User: A lone tryptophan sits among phenylalanines and arginines at this site on bacterial holo-[acyl-carrier-protein] synthase. How does my nanobody meet that surface?

Target: MILGLGTDLIEIERIERSYRRFGHSFLNRVYTPGEIAYCMAKKNYAESLAARFAAKEAGAKALGTGISRGVNWREFEVRRAPGQRPELHLHGRAAQIAARLGIRRLSLSLSHSRTTSIAVVVAED

Starting nanobody: QLQLVESGGGLVQAGGSMRLSCAASRNSDFPYTGWHRQAPGKQRELVAKIEFDRPYYADSVKGRFTISRDNTKNTVYLQMNSLKVEDTAVYYCAAQLLLEPPLYWGQGTQVTVSS

Backbone model:
């Protein structure tokens, strides 16, 4: 049974502009070390960062929390093994809330245009 | 809507101390929080800010004022020590959500320093 659904859309340029202005202060606030390593190794790093930003927002919406009440950006981690679909992993307070709600599975889908990234998260029991 | 509510202002004697608080109406992570002030007949000026965990202070308050944040209470503080009559103003809290261009402002709290 679907217990939650979240979607988010973000302009890639906004992410790139924030990185240019604030550098690693921005990255470390929003992304895990693993996400930074993955994204910054790519030529199109801003697209990968934007996809993960959208995934975090979509995940927070699927839980019904938003990024608030002790739930931080880095508690929503996107992992992707080579040749595999991206996965959303929860940590800390976000993981505790998901468990309390009876969420046993999170499904993540990412897509983009040249200018925009979108993420969809479905939470199931 | 995000609302910022200042508290802690009032009347204090020169040389005294006061702590201002700013609470957000919802729990969010704010990469920017700051305090500005406006004395009568003057333009609003930056007093102190935290931007991505880095504090900055106006020269006029450096060494006397300390900005801090309690993320568990979603509250920003301004500790004001060694207050001077020149510190008399309405103090405004400001915050910015991640990636959103506009600053959000509180209603202001009056600080009056008497000699």
């Amino acid at each position: 049974m679907i217990l939650g659904l979240g979607t988010d859309l973000i302009e890639i340029e906004r992410i790139e502009r924030s990185y240019r202005r604030f550098g690693h202060s921005f990255l470390n606030r929003v992304y895990t070390p693993g996400e930074i390593a993955y994204c910054m190794a790519k030529k199109n790093y801003a697209e990968s960062l934007a996809a993960r930003f959208a995934a975090k927002e979509a995940g927070a919406k699927a839980l019904g929390t938003g990024i608030s009440r002790g739930v931080n950006w880095r508690e929503f981690e996107v992992r992707r093994a080579p040749g595999q679909r991206p996965e959303l992993h929860l940590h800390g307070r976000a993981a505790q809330i998901a468990a309390r709600l009876g969420i046993r599975r999170l499904s993540l889908s990412l897509s983009h245009s040249r200018t925009t990234s979108i993420a969809v998260v479905v939470a199931e029991d | 809507q995000l609302q910022l509510v200042e508290s802690g202002g009032g009347l204090v004697q020169a040389g005294g101390s006061m702590r201002l608080s700013c609470a957000a109406s919802r729990n969010s992570d704010f990469p920017y929080t700051g305090w500005h002030r406006q004395a009568p007949g003057k333009q609003r000026e930056l007093v102190a800010k935290i931007e991505f965990d880095r504090p900055y202070y106006a020269d006029s308050v450096k060494g006397r004022f300390t900005i801090s944040r309690d993320n568990t209470k979603n509250t920003v503080y301004l500790q004001m020590n060694s207050l001077k009559v020149e510190d008399t103003a309405v103090y405004y809290c400001a915050a910015q959500l991640l990636l959103e261009p506009p600053l959000y402002w509180g209603q202001g709290t009056q600080v009056t320093v008497s000699s």

Model: All structures and outcomes here are computed predictions, not measurements. Numbering runs sequentially along each chain, without an antibody scheme.

In CDR3, binder Leu98 rests against target Phe26, Val30, Phe53 and that tryptophan, Trp73. Binder Leu99 meets target Ile15, Phe26 and Phe53, with a backbone hydrogen bond to Arg14. In CDR2, binder Phe52 covers target Phe22, Ser25, Phe26 and Arg29. That arginine also forms salt bridges with binder Asp29 and Asp53.

User: Would the nanobody bind more weakly or more strongly with glutamate in place of Pro101?

Model: Probably neither; predicted binding is roughly equal. Neither residue holds a steady target contact from this CDR3 position, so the starting design stays.

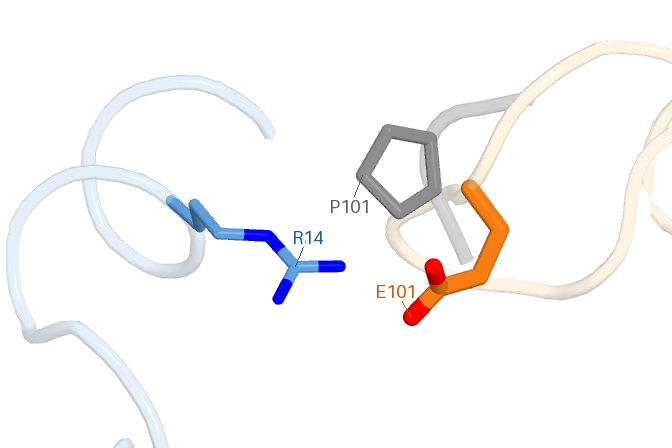
Glutamate (orange) in place of Pro101 (gray, overlaid on the new pose), with target Arg14 (blue). The close-ups each come from a single predicted structure, whose polar contacts are dashed; the description keeps to bonds found in a majority of the models.

User: Which way does binding move with threonine in place of Ser28, tyrosine in place of Phe30 and glutamate in place of Asp53?

Model: No real shift is predicted. Position 28 still grazes target Ile67 and Ser68, and the longer acid preserves the salt bridge to target Arg29. Backbone hydrogen bonds to target Arg29 and Arg14 disappear without evident net cost. These edits are not kept.

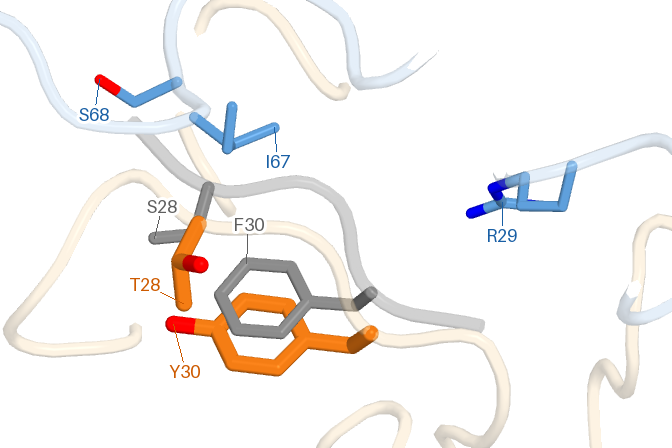
Threonine and tyrosine in place of Ser28 and Phe30, with target Arg29, Ile67 and Ser68.

User: Is arginine in place of Glu51, with leucine in place of Phe52, a downgrade?

Model: Yes, a predicted downgrade. Both original residues lean on target Phe22, and the variant has no reliable pose. Losing an aromatic ring or adding positive charge near an arginine-rich surface could be responsible.

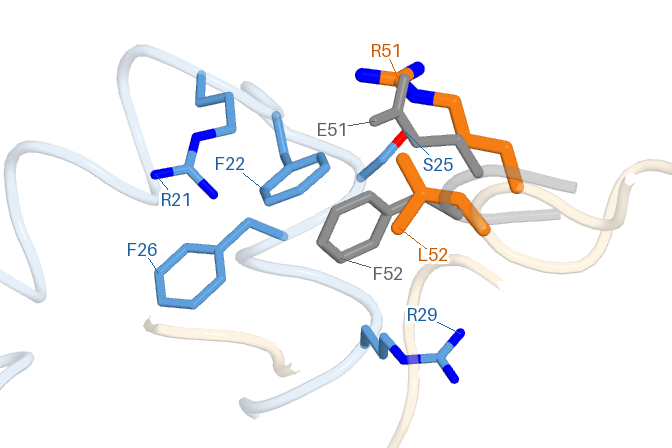
Arginine and leucine in place of Glu51 and Phe52, with target Arg21, Phe22 and Phe26.

User: Leucine in place of Glu51: good idea or bad?

Model: Good idea; predicted affinity rises, making this the best design so far. Leucine only brushes target Phe22, where glutamate pressed against it, so the benefit may come from removing a charge beside the ring. Elsewhere, binder Leu98 gains a backbone hydrogen bond to target Ser18, while Leu99 trades its bond to target Arg14 for packing.

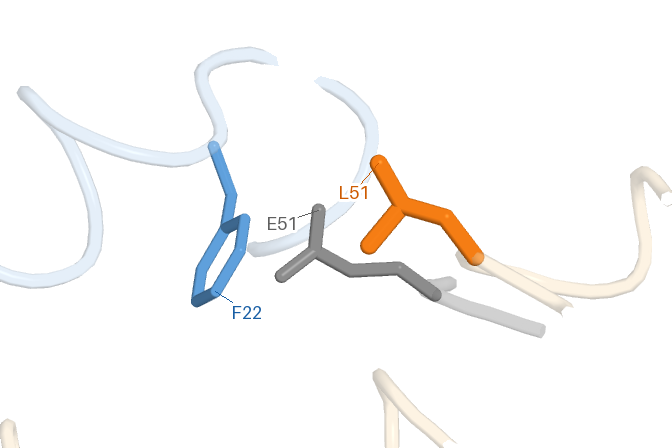
Leucine in place of Glu51, with target Phe22.

User: Is tyrosine in place of Leu99 bad news?

Model: Yes, very bad news for predicted binding. Leucine nestles among target Ile10, Arg14, Ile15, Phe26 and Phe53, whereas the variant cannot be placed confidently. This largely greasy pocket probably cannot accommodate a bigger ring with a polar tip.

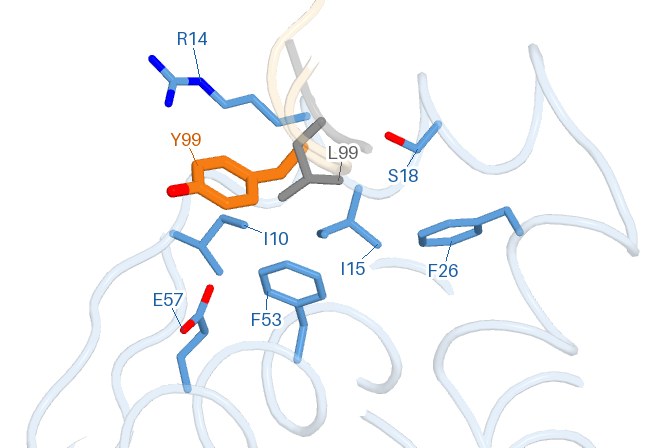
Tyrosine in place of Leu99, with target Ile10, Ile15, Phe26 and Phe53.

User: Weaker or stronger with methionine in place of Gln96 and glutamate in place of Pro101?

Model: Weaker than the best design so far, the prediction says. Binder Gln96 skims target Arg21 and Phe22, and Pro101 skims target Arg17 and Arg21. The new pose is uncertain, and those light contacts don't explain the drop.

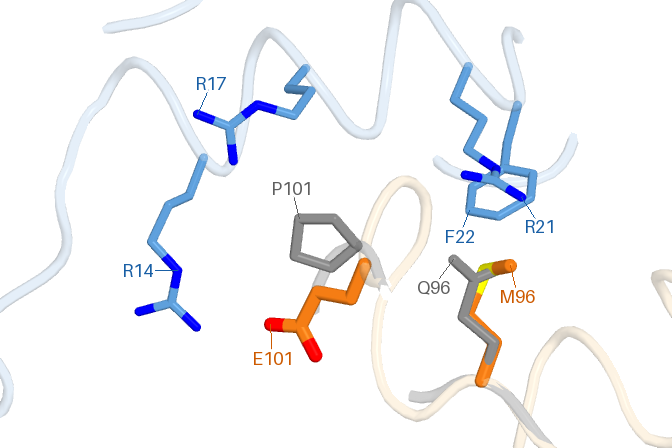
Methionine and glutamate in place of Gln96 and Pro101, overlaid on the earlier pose, with target Arg17, Arg21 and Phe22.

User: What direction does binding take with isoleucine in place of Pro55, methionine in place of Gln96 and aspartate in place of Pro102?

Model: Upward: modelled binding improves, and all three edits carry forward. Methionine settles against target Phe22, which glutamine only grazes, although binder Leu98 loses its bond to target Ser18. Positions 55 and 102 have no steady contact before or after. Methionine's flexible, sulfur-bearing chain suits aromatic rings, but it also appears in the previous, weaker variant and cannot take sole credit.

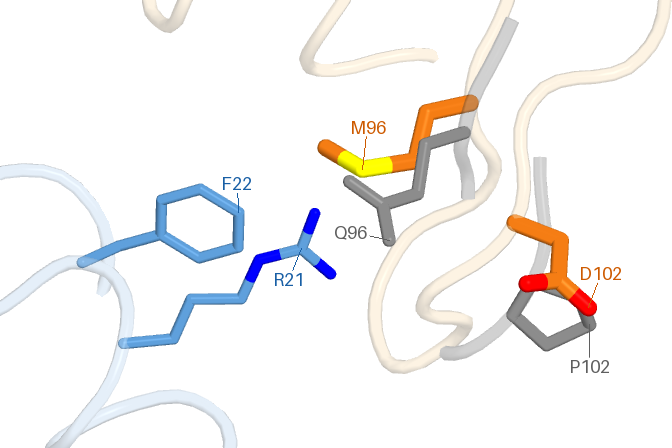
Methionine and aspartate in place of Gln96 and Pro102, with target Arg21 and Phe22.

User: Should lysine in place of Asn27, tyrosine in place of Phe30 and arginine in place of Pro31 count as a downgrade?

Model: Yes, a computed downgrade. In CDR1, position 27 loses its hydrogen bond to target Arg69, though Tyr30 gains a backbone bond to target Arg29. Position 31 leaves that arginine for target Phe22, bringing positive charge near target Arg21, and binder Met96 loses its packing. Repulsion and competition for the ring may both contribute.

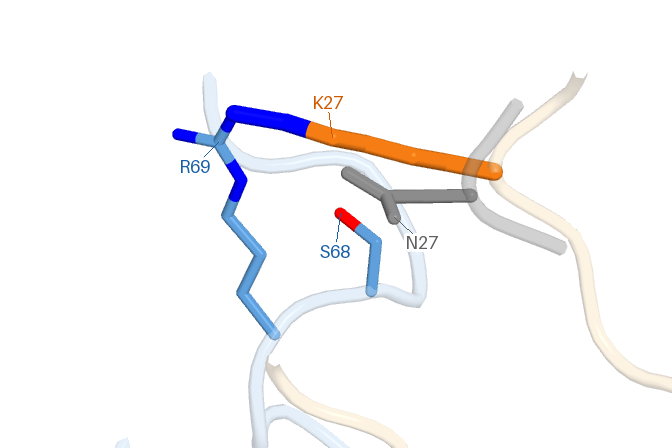
Lysine in place of Asn27, with target Ser68 and Arg69.

User: Tyrosine in place of Phe30, valine in place of Phe52: good idea or bad?

Model: Bad idea; predicted binding drops sharply, with no dependable pose. Binder Phe30 only brushes target Arg29, while Phe52 spans target Phe22, Ser25, Phe26 and Arg29. Valine's short reach is the likelier cause, though this step doesn't isolate it.

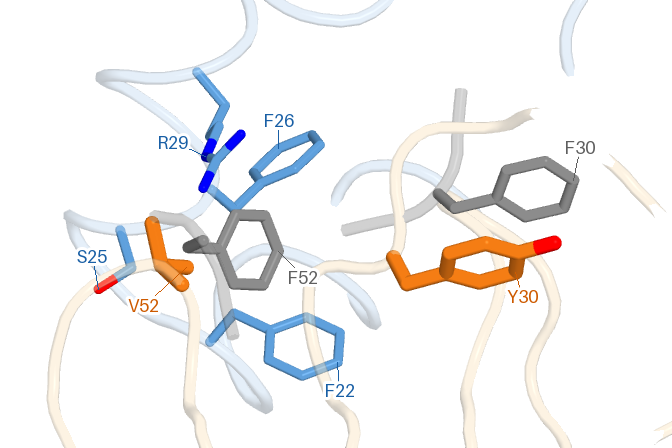
Tyrosine and valine in place of Phe30 and Phe52, with target Phe22, Phe26 and Arg29.

User: Is it bad news to put tyrosine in place of Asn27, glutamine in place of Asp53 and aspartate in place of Leu98?

Model: Yes, expected binding is far worse, and the pose is unresolved. Beforehand, binder Asn27 bonds to target Arg69, Asp53 grazes target Arg29, and Leu98 lies against target Phe26, Phe53 and Trp73. Burying a charge among those rings is plausibly the largest cost.

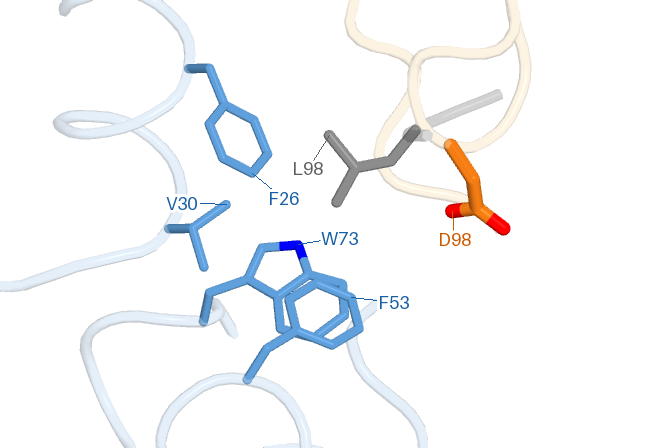
Aspartate in place of Leu98, overlaid on the earlier pose, with target Phe26, Val30, Phe53 and Trp73.

User: Would isoleucine in place of Leu51 weaken or strengthen binding?

Model: Weaken it, according to the prediction. Both isomers make only glancing contact with target Phe22, so the contacts don't explain it. Isoleucine's branching next to the backbone may fit less comfortably.

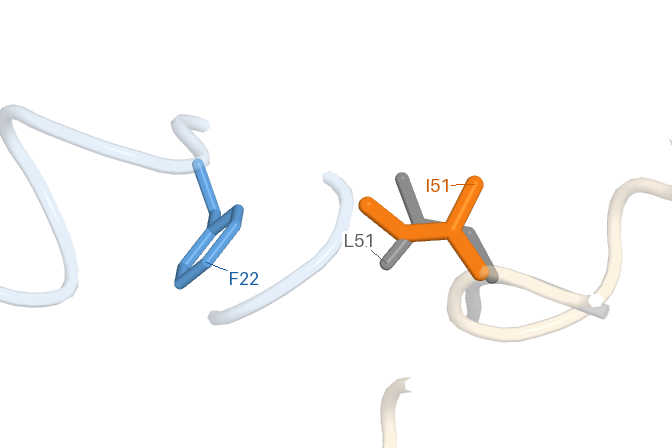
Isoleucine in place of Leu51, with target Phe22.

User: Which way does binding go with isoleucine in place of Leu97 and glutamate in place of Pro101?

Model: Upward in the prediction, and this becomes the best design so far. Where proline merely skims target Arg21, glutamate makes a backbone hydrogen bond to it and a salt bridge with target Arg17. Position 97 still lacks steady contact, and binder Asn27 stops resting on target Arg69. Charge pairing looks helpful, but the earlier Glu101 variants bring no gain, so it may depend on Ile97 or other retained edits.

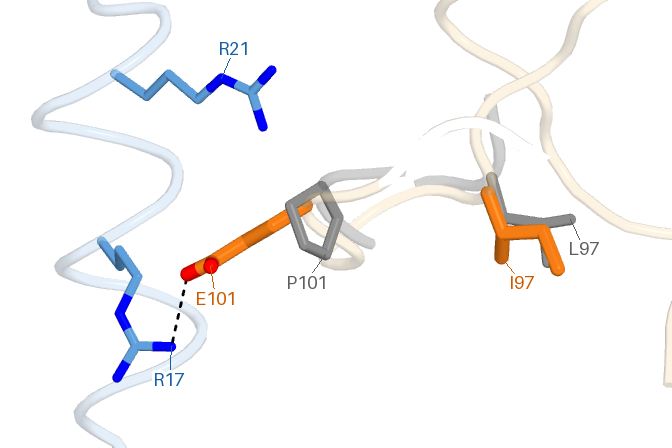
Isoleucine and glutamate in place of Leu97 and Pro101, with target Arg17 and Arg21.

User: Is tryptophan in place of Leu98, with isoleucine in place of Glu101, a downgrade?

Model: Yes, a modelled downgrade. Tryptophan keeps target Phe26 and Trp73 and reaches Arg29 and Val30, but loses Phe53. Isoleucine rests on target Arg17 without glutamate's salt bridge or backbone bond. Either loss could outweigh the gains elsewhere, which include a salt bridge from binder Asp53 to target Arg29.

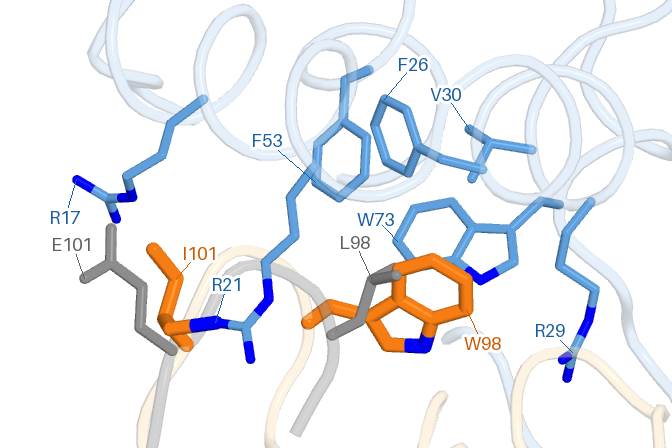
Tryptophan and isoleucine in place of Leu98 and Glu101, with target Arg17, Phe26, Phe53 and Trp73.

User: Tyrosine in place of Leu99, tryptophan in place of Glu101: good idea or bad?

Model: Bad idea; computed affinity falls steeply, and no trustworthy pose emerges. The edits remove both the pocket-filling leucine and the acid paired with target Arg17. Tyrosine alone is very damaging in an earlier step, so it may suffice here.

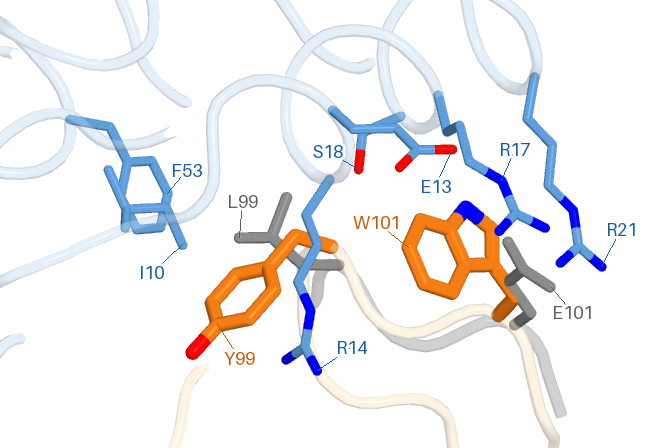
Tyrosine and tryptophan in place of Leu99 and Glu101, with target Arg14, Arg17, Arg21 and Phe53.

User: Is glycine in place of Leu99 bad news?

Model: Yes, predicted binding is much weaker, with no settled pose. Glycine has no side chain to lay against target Arg14, Ile15, Phe26 and Phe53, and may loosen the loop. Alongside tyrosine's result, this suggests a pocket needing a medium-sized hydrophobic residue.

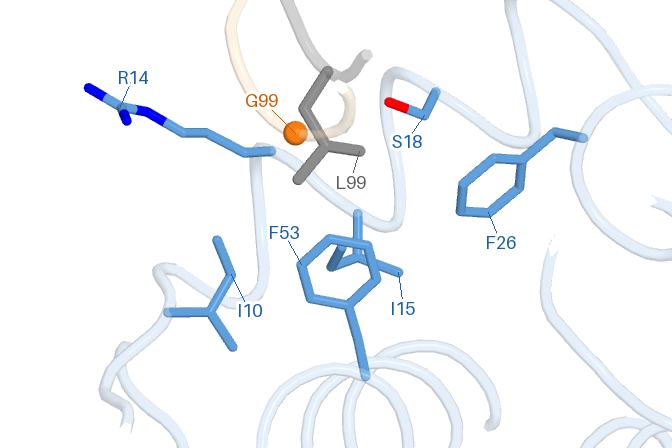
Glycine in place of Leu99, with target Arg14, Ile15, Phe26 and Phe53.

User: Weaker or stronger with glutamine in place of Asp29?

Model: Weaker is the expectation. Aspartate forms a salt bridge with target Arg29 and a hydrogen bond to Trp73. Glutamine instead lies against Trp73 and hydrogen-bonds with target Arg29, Asn72 and the Val71 backbone. Negative charge at this spot seems to matter, since even a new salt bridge from binder Asp53 to that arginine doesn't compensate.

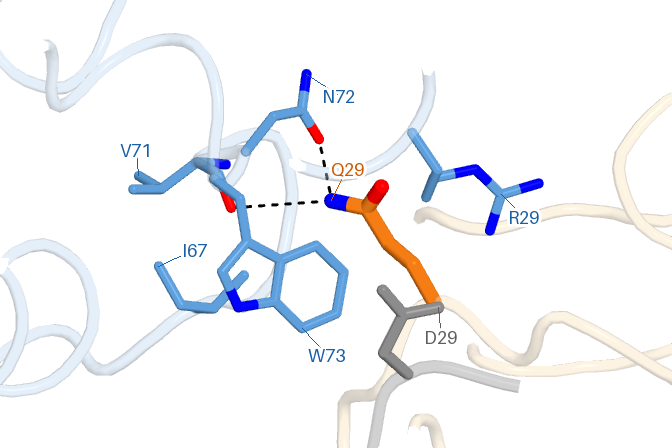
Glutamine in place of Asp29, with target Arg29, Val71, Asn72 and Trp73.

User: Where does binding head with phenylalanine in place of Leu51, tyrosine in place of Phe52 and threonine in place of Glu101?

Model: Downward: predicted binding deteriorates. Binder Phe51 engages target Phe22 more fully and Tyr52 keeps the old ring's partners, but threonine only grazes target Arg17 and Arg21. The lost salt bridge is a plausible cause, though the edits aren't separated.

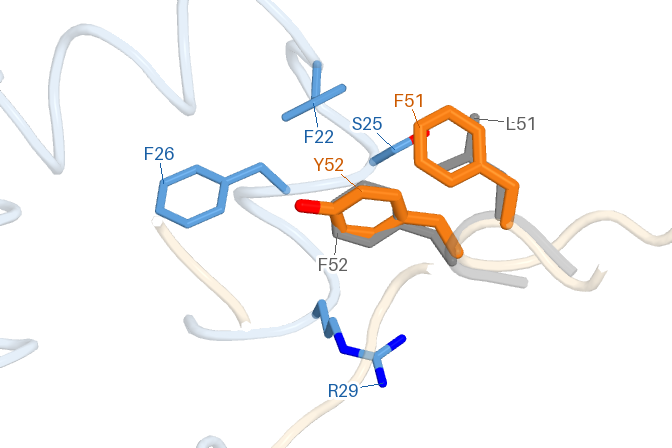
Phenylalanine and tyrosine in place of Leu51 and Phe52, with target Phe22, Phe26 and Arg29.

User: Do valine in place of Ser28, serine in place of Pro31 and glutamine in place of Met96 amount to a downgrade?

Model: Yes, a large predicted downgrade. Position 28 has no steady contact either way, position 31 loses its light touch on target Arg29, and glutamine only skims target Arg21 and Phe22. Binder Leu98 also leaves target Phe53, and Glu101 loses its bond to target Arg21. CDR3 may be seated less well, despite new backbone bonds from the other loops to target Arg29.

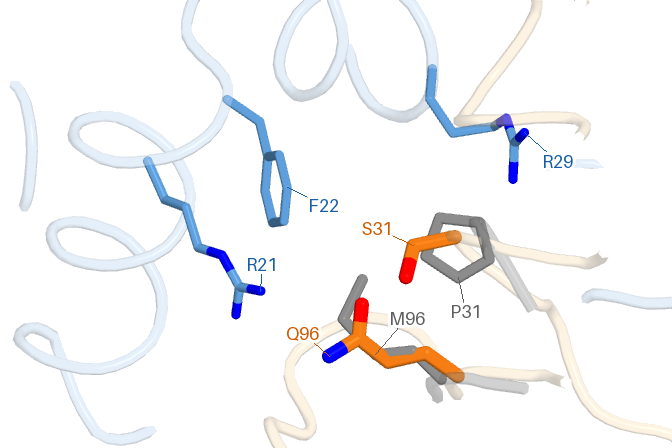
Serine and glutamine in place of Pro31 and Met96, with target Arg21, Phe22 and Arg29.

User: Which design is best overall?

Model: The one carrying Leu51, Ile55, Met96, Ile97, Glu101 and Asp102. It is predicted to bind far better than the start, with a confidently modelled interface.

Its sequence: QLQLVESGGGLVQAGGSMRLSCAASRNSDFPYTGWHRQAPGKQRELVAKILFDRIYYADSVKGRFTISRDNTKNTVYLQMNSLKVEDTAVYYCAAMILLEEDLYWGQGTQVTVSS

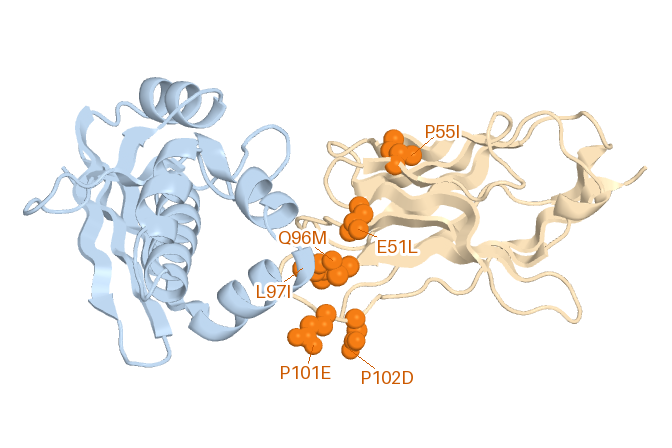
The final complex, with the target pale blue, the binder pale orange and changed side chains as orange spheres.

User: What does this target want from a binder?

Model: The predictions favor a hydrophobic center flanked by acids. Binder Leu98 and Leu99 fill the patch around target Phe26 and Phe53, while aromatic Phe52 and flexible Met96 cover target Phe22. At the edges, binder Asp29 pairs with target Arg29 and, in the final design's setting, Glu101 pairs with target Arg17. Binder position 51 does better with leucine than with glutamate or isoleucine.

They disfavor tyrosine or glycine at binder position 99 and losing the charge at 29. Less certainly, because those edits come in groups, they discourage charge or bulk at 98, smaller aliphatic residues at 52, and added positive charge facing the target's arginines.